# Designing a minibinder against a YdhG-like domain

The starting design was a helical minibinder of 64 residues, set against a YdhG-like domain-containing protein from Mycoplasmatota. Its third helix lay across the target's strands and neighbouring loops, with its first helix touching one edge of the site.

Target sequence: MNDVDLFLTELTPEAAARLSAILAHMRANHPELRDGLYYGMPAWRIGKYDFIAFSFHAAHYTLHTLDFDFLETIRARHPKAKFGKGSYRIKYQDEPASAELPMILDDLVRRMPLR

Starting binder sequence: MERFIRRTRAMISELERRADSGSAREAIRSFRSDFEAAVREGDDDEAIDIHLELDAEFGPLLDQ

Predicted complex (target, then binder):
């Protein structure tokens, strides 16, 4: 059973607002992808290697992907942001970064091998 | 994070049991070492990155 709505109820108001916005965007623009939990994280997944996932932390939330080349394009635009090998951290207070996220998500979905 | 860590440790153990080569076992042990270091440092994002990469590389073993 998809339990992302239950997951939402467990978040702080700040994190819930960010996840709610992400869900609204993905459901409206990418209805072919279903949201769910992947290893306890909200995610959109079409294969073992093809997913978009988010983790939520006290001061930031994090986009996780295995599309490492794509992450490098984000790093070039955001030299002050913190990145891991497969992760991009967005501080809750960074409103411009959160506002850019719909475009980032659209780009990531376009790169996925839809069958 | 406590549930995620528990799940990751269980996944690593199962992967090691199912590994079909010495090089696969060695790689899985390296993932374990890196994962435990990230956990000790409290680096949640690194721990998650390691989990997701491990699943992508060796996850097919869990389908057996």
């Amino acid at each position: 059973m998809n339990d992302v709505d239950l997951f939402l109820t467990e978040l702080t108001p700040e994190a819930a607002a960010r996840l709610s916005a992400i869900l609204a965007h993905m459901r409206a623009n990418h209805p072919e992808l279903r949201d769910g939990l992947y290893y306890g994280m909200p995610a959109w997944r079409i294969g073992k290697y093809d997913f978009i996932a988010f983790s939520f932390h006290a001061a930031h939330y994090t986009l996780h992907t295995l599309d490492f080349d794509f992450l490098e394009t984000i790093r070039a635009r955001h030299p002050k942001a913190k990145f891991g090998k497969g992760s991009y951290r967005i501080k809750y207070q960074d409103e411009p970064a959160s506002a850019e996220l719909p475009m980032i998500l659209d780009d990531l979905v376009r790169r996925m091998p839809l069958r | 994070m406590e549930r995620f860590i528990r799940r990751t440790r269980a996944m690593i153990s199962e992967l090691e049991r199912r590994a079909d080569s010495g090089s696969a076992r060695e790689a899985i042990r390296s993932f374990r070492s890196d994962f435990e270091a990230a956990v000790r440092e409290g680096d949640d994002d690194e721990a998650i990155d390691i989990h997701l990469e491990l699943d992508a590389e060796f996850g097919p073993l869990l389908d057996q």

Near the beginning of helix 3, binder D43 and D45 formed salt bridges with target R89, and binder D49 hydrogen-bonded to target H64, S87 and the backbone of G86. In the middle, binder I48 and L52 rested on a patch formed by target Y38, M41, F51 and H64, while binder H51 and D55 met target Y39. The far end of the helix reached target K48 and Y49.

All structures were models, and every effect on binding was judged by computation rather than measured. Each design was made from, and compared with, the best sequence up to that point, called the parent sequence. Replacements always refer to the binder.

## The later turns of helix 3

The first design combined E53F and A56G, and predicted binding was greatly reduced. Binder E53 had formed a salt bridge with target K85, and binder A56 had rested against target Y49. Phenylalanine cannot pair with a charge, and glycine both removes a methyl group and tends to loosen a helix. Either could have mattered, but the model gave no reliable placement for the binder.

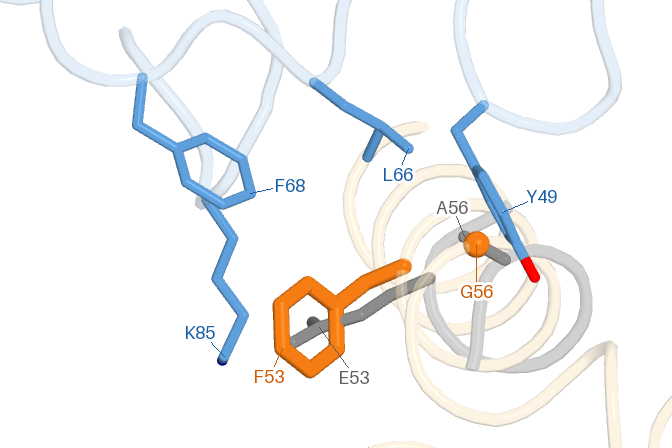
E53F and A56G near target Y49, L66, F68 and K85, with old side chains in gray, new ones in orange and target residues in blue. Each close-up shows one of several predicted models, with close polar atoms joined by dashes; some don't hold up in repeat predictions, and the text doesn't count them.

P60D was predicted to bind much more tightly. The proline had only grazed target K48 and Y49, whereas the aspartate formed a salt bridge with K48, taking over from binder D63. Binder E57 gained a hydrogen bond to target Y49, although binder F4 drew away from target Y39. Proline lacks the backbone NH that a helix needs, so its removal may have helped alongside the new charge. This design became the parent sequence.

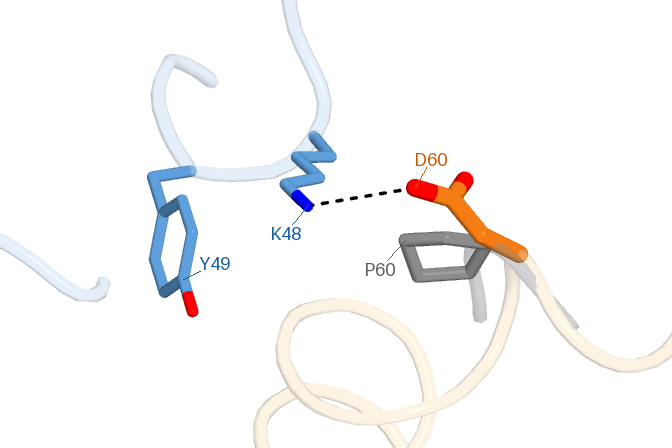
P60D beside target K48 and Y49.

## The polar pocket and its neighbours

Together, D45N and D49Q were predicted to destabilize the complex severely. Binder N45 kept hydrogen bonds to target H57, H60 and T62 but lost the one to S55 and the salt bridge with R89. Binder Q49 still bonded to target H64, but no longer to S87 or the G86 backbone. The links from binder E53 to target K85 and from binder E57 to target Y49 also disappeared. Neutral amides appeared to be poor substitutes for this pair of acids.

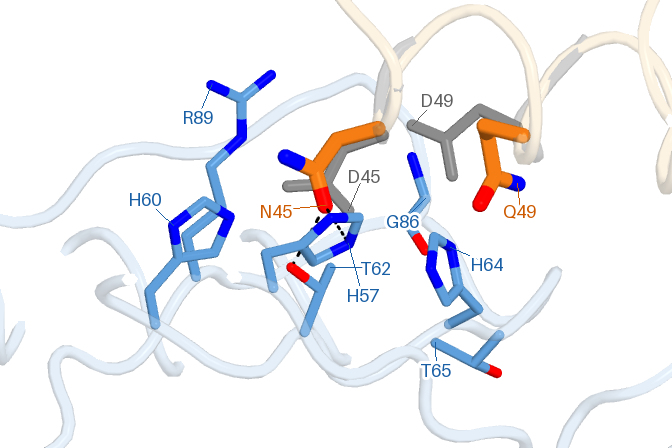
D45N and D49Q among target H57, H60, T62, H64, G86 and R89.

With D45N alone, predicted binding was reduced, though less sharply. The asparagine again gave up the salt bridge with target R89, the hydrogen bond to S55 and the packing against H64. Since asparagine is nearly the same size as aspartate, the charge probably mattered. The comparison also suggested that D49Q had added a cost of its own.

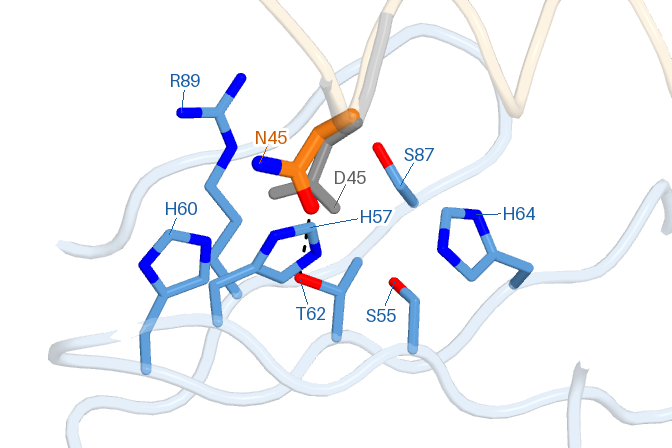
D45N with target S55, H57, H60, T62, H64 and R89.

The design carrying D49W and A56L was predicted to bind far more weakly. It had no dependable bound arrangement, so new contacts could not be read. Both replacements added bulk, one at binder D49's hydrogen bonds and the other against target Y49, and crowding at either site was plausible.

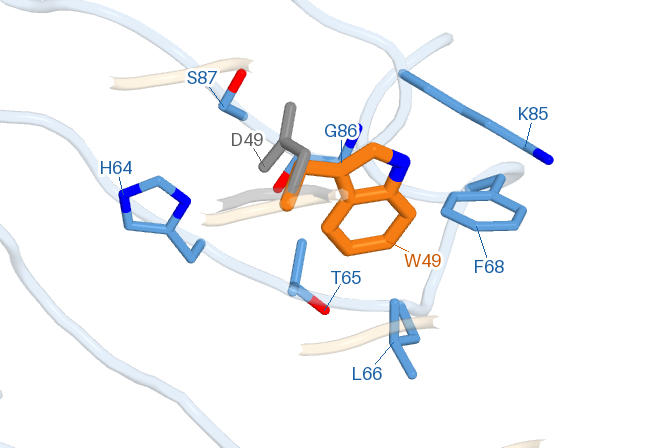
D49W, laid onto the parent sequence's pose, near target H64, L66, F68, K85, G86 and S87.

D49Y by itself also greatly reduced predicted binding. The binder's new tyrosine lay against target L66, F68, K85 and G86, but the aspartate's hydrogen bonds were all gone, as was the salt bridge between binder E53 and target K85. Wider packing apparently could not replace a short carboxylate accepting hydrogen bonds from nearby donors.

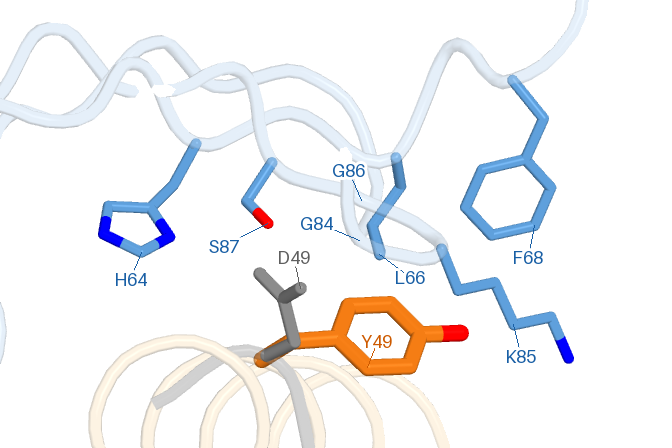
D49Y with target H64, L66, F68, K85, G86 and S87.

Pairing D45K with L52H was predicted to destabilize the complex strongly, and the model could not settle on a placement. Lysine would bring a positive charge toward target R89, while histidine would put a polar ring on the largely hydrophobic patch that binder L52 had covered. Their separate costs were unknown.

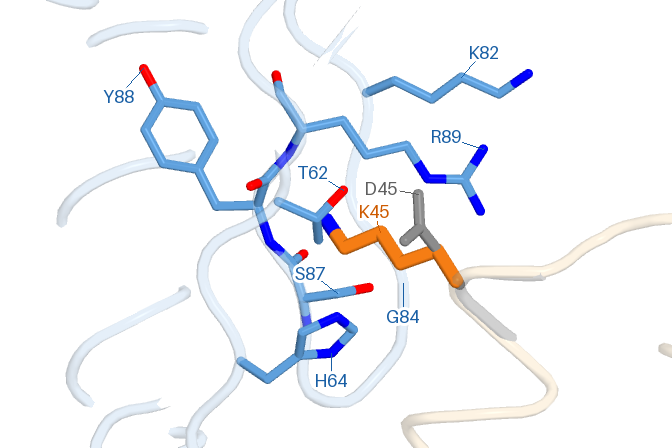
D45K, laid onto the parent sequence's pose, near target T62, H64, S87 and R89.

## The aromatic face and its borders

E57F was predicted to bind more weakly. The binder's glutamate had hydrogen-bonded to target Y49, whereas the phenylalanine only brushed that ring. A new hydrogen bond from the backbone of binder A56 to the same tyrosine did not seem to compensate.

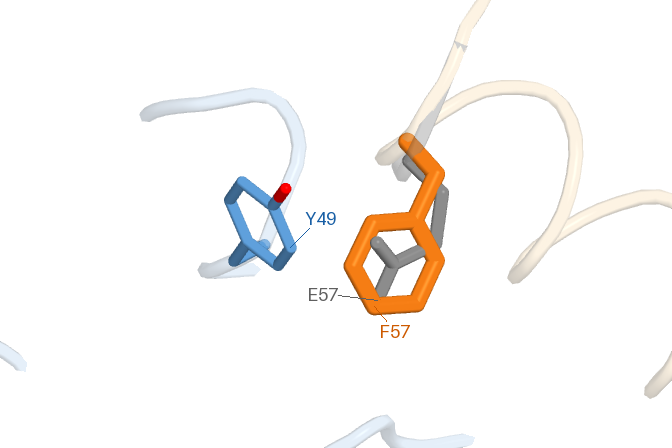
E57F beside target Y49.

Predicted binding fell steeply with F4L and L52G. Binder L4 and R7 gained packing against target Y39, and binder H51 gained contacts with target Y38. However, glycine left almost nothing of binder L52's contact with target Y38, M41, F51 and H64, and binder D55 lost its hold on target Y39. The emptied centre was the likelier cause, though neither replacement was tested alone.

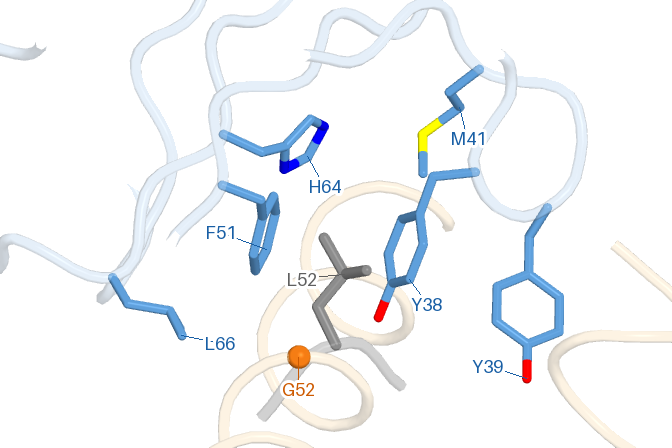
L52G over target Y38, Y39, M41, F51, H64 and L66.

D55E reduced predicted binding. Like the aspartate, the glutamate hydrogen-bonded to target Y38 and Y39 and lay against Y39, so the contacts did not explain the loss. A longer, more flexible side chain may have paid more to hold the same position.

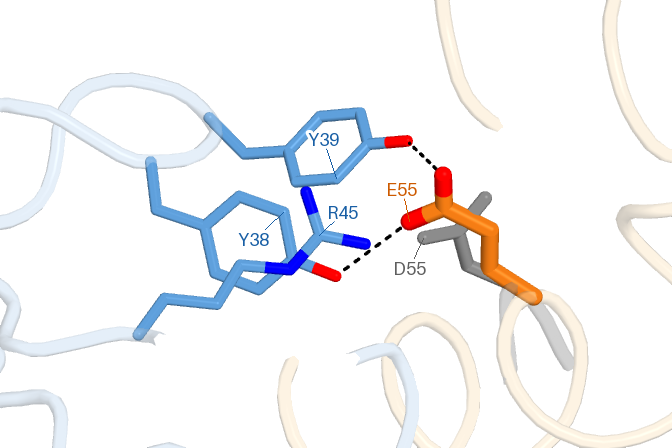
D55E with target Y38, Y39 and R45.

## The acidic side chains along helix 3

D45H was predicted to destabilize the complex greatly, leaving no trustworthy model of the bound state. Histidine is larger than aspartate and offers no negative charge to target R89. Together with the asparagine and lysine designs, this pointed to a need for a small acid among target H57, H60 and T62.

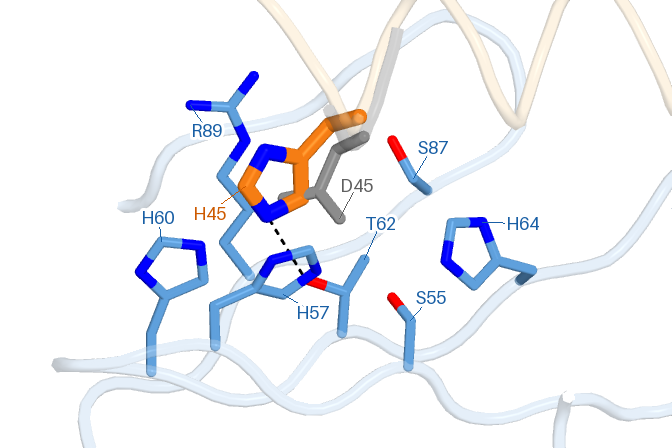
D45H near target S55, H57, H60, T62, H64 and R89.

A design with D49E and E57R was predicted to bind much more weakly. Binder E49 kept the charge and still touched target G86, yet made none of the aspartate's hydrogen bonds. Binder R57 lay against target Y49 without the former hydrogen bond. The loss could not be divided between them, but the contacts suggested that length mattered as well as charge at binder position 49.

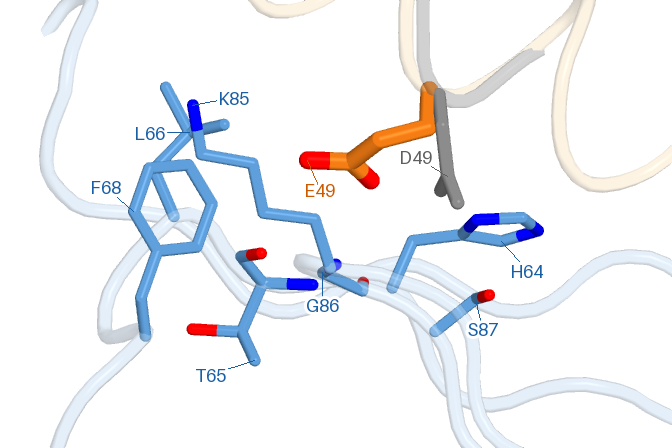
D49E with target H64, L66, F68, K85, G86 and S87.

## The middle of helix 3 and the central patch

With L52F, predicted binding was reduced. The phenylalanine retained the leucine's contacts with target Y38, M41, F51 and H64 and also reached target A53. Those contacts gave no clear reason for the decline, a reminder that touching more residues need not mean fitting better.

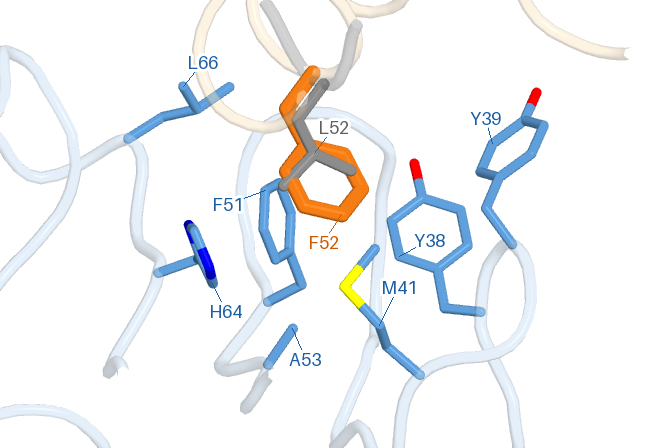
L52F against target Y38, M41, F51, A53 and H64.

H51F and D60R together left predicted binding essentially unchanged. Binder F51 lay on target Y39 as the histidine had, while binder R60 lost the salt bridge with target K48 and found no lasting partner. Binder D49 gained packing against target S87, and the backbone of binder A56 bonded to target Y49. Either both replacements were nearly neutral, or one offset the other. The parent sequence was retained.

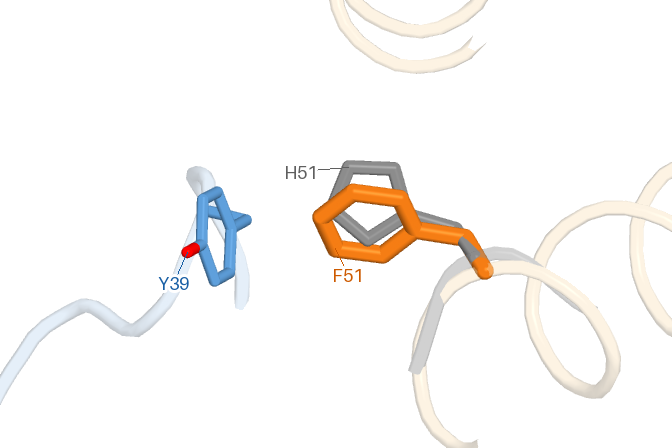
H51F beside target Y39.

Combining L52F with E53L was predicted to destabilize the complex. Binder F52 again reached target A53, while binder L53 traded the salt bridge with target K85 for packing against L66 and F68. Binder F4 also met target M41, and binder D49 bonded to the backbone of target K85. These added contacts did not overcome the decline already seen with L52F alone.

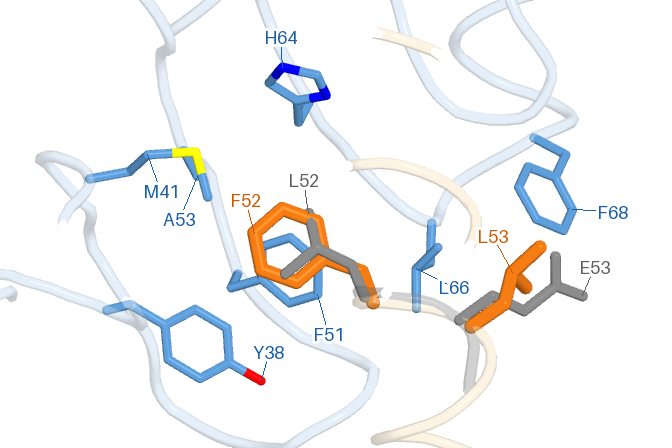
L52F and E53L with target Y38, M41, F51, A53, H64, L66 and F68.

Predicted binding was improved by S23A and H51F, and this design became the parent sequence. Binder position 23, in helix 2, had no persistent target contact before or after, although alanine may have favored the helix. Binder F51 stayed against target Y39, and binder D49 again gained packing on target S87. A more hydrophobic ring may have suited the tyrosine, which would fit H51F having offset D60R earlier, but neither replacement was isolated.

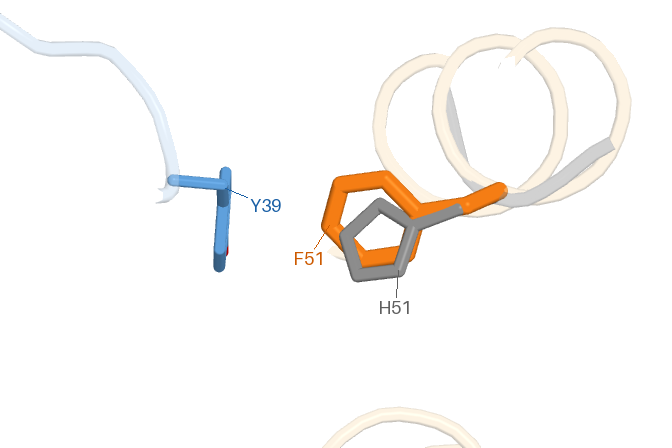
H51F against target Y39.

A56L was predicted to bind far more weakly. The leucine touched target L66 as well as Y49, and binder E53 gained packing on target K85. However, binder D49 lost its bond to the target G86 backbone and its packing on S87, and binder L52 parted from target M41. The larger side chain probably shifted the helix off its seat, consistent with the earlier design containing A56L.

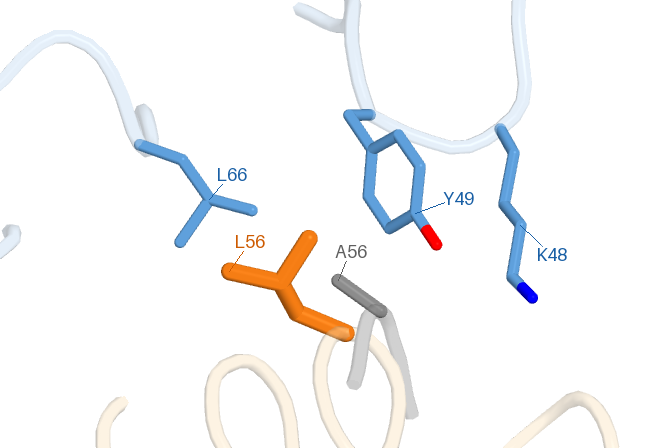
A56L with target K48, Y49 and L66.

L52F, now made alongside S23A and H51F, was predicted to stabilize the complex and was carried forward. The ring contacted target Y38, M41, F51, A53 and H64, just as before. This time, binder F4 and R7 also packed against target Y39, and the backbone of binder T8 hydrogen-bonded to it. The neighbouring binder F51 may have let the larger ring settle in a way that brought helix 1 closer. Whatever the cause, the same replacement had opposite predicted effects in two parent sequences.

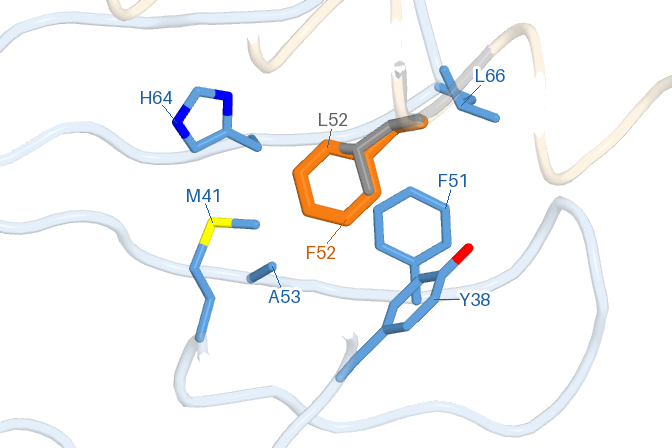
L52F with target Y38, M41, F51, A53, H64 and L66.

## The whole interface

The best design carried S23A, H51F, L52F and P60D. It was predicted to bind much more tightly than the starting design, with a confidently modelled interface.

Final binder sequence: MERFIRRTRAMISELERRADSGAAREAIRSFRSDFEAAVREGDDDEAIDIFFELDAEFGDLLDQ

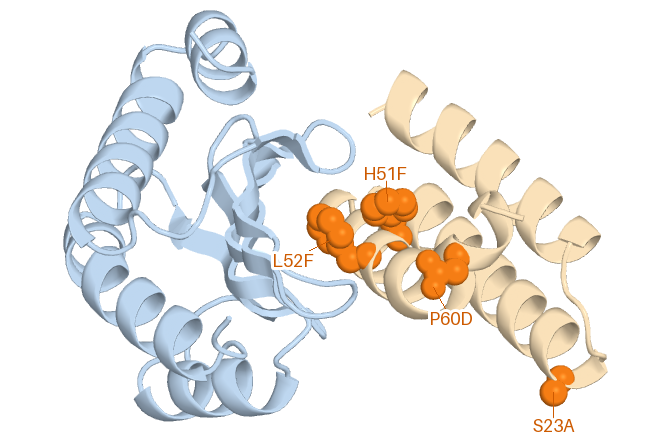
The final complex, with the target in pale blue, the binder in pale orange and side chains that differ from the start as orange spheres.

The predictions favored short acids at binder positions 45 and 49. Binder D45 paired with target R89 and bonded to H57, H60 and T62, while binder D49 bonded to target H64, S87 and the G86 backbone. Every design that altered either aspartate had reduced predicted binding.

Over target Y38, Y39, M41, F51 and H64, they favored hydrophobic side chains at binder positions 48, 51 and 52, supported by helix 1. Phenylalanine at 52 was preferred to leucine only once S23A and H51F were present. Binder position 55 did better with aspartate than glutamate, and ended up bonded to target Y38 and paired with R45.

Toward the end of helix 3, the predictions favored a small alanine at binder position 56 and aspartate over proline at 60, facing target K48. No design gained from replacing binder E53 or E57. The changes to avoid were crowding position 56, stripping the hydrophobic side chain from 52, and trading the hydrogen bonds of the two anchoring aspartates for length or bulk.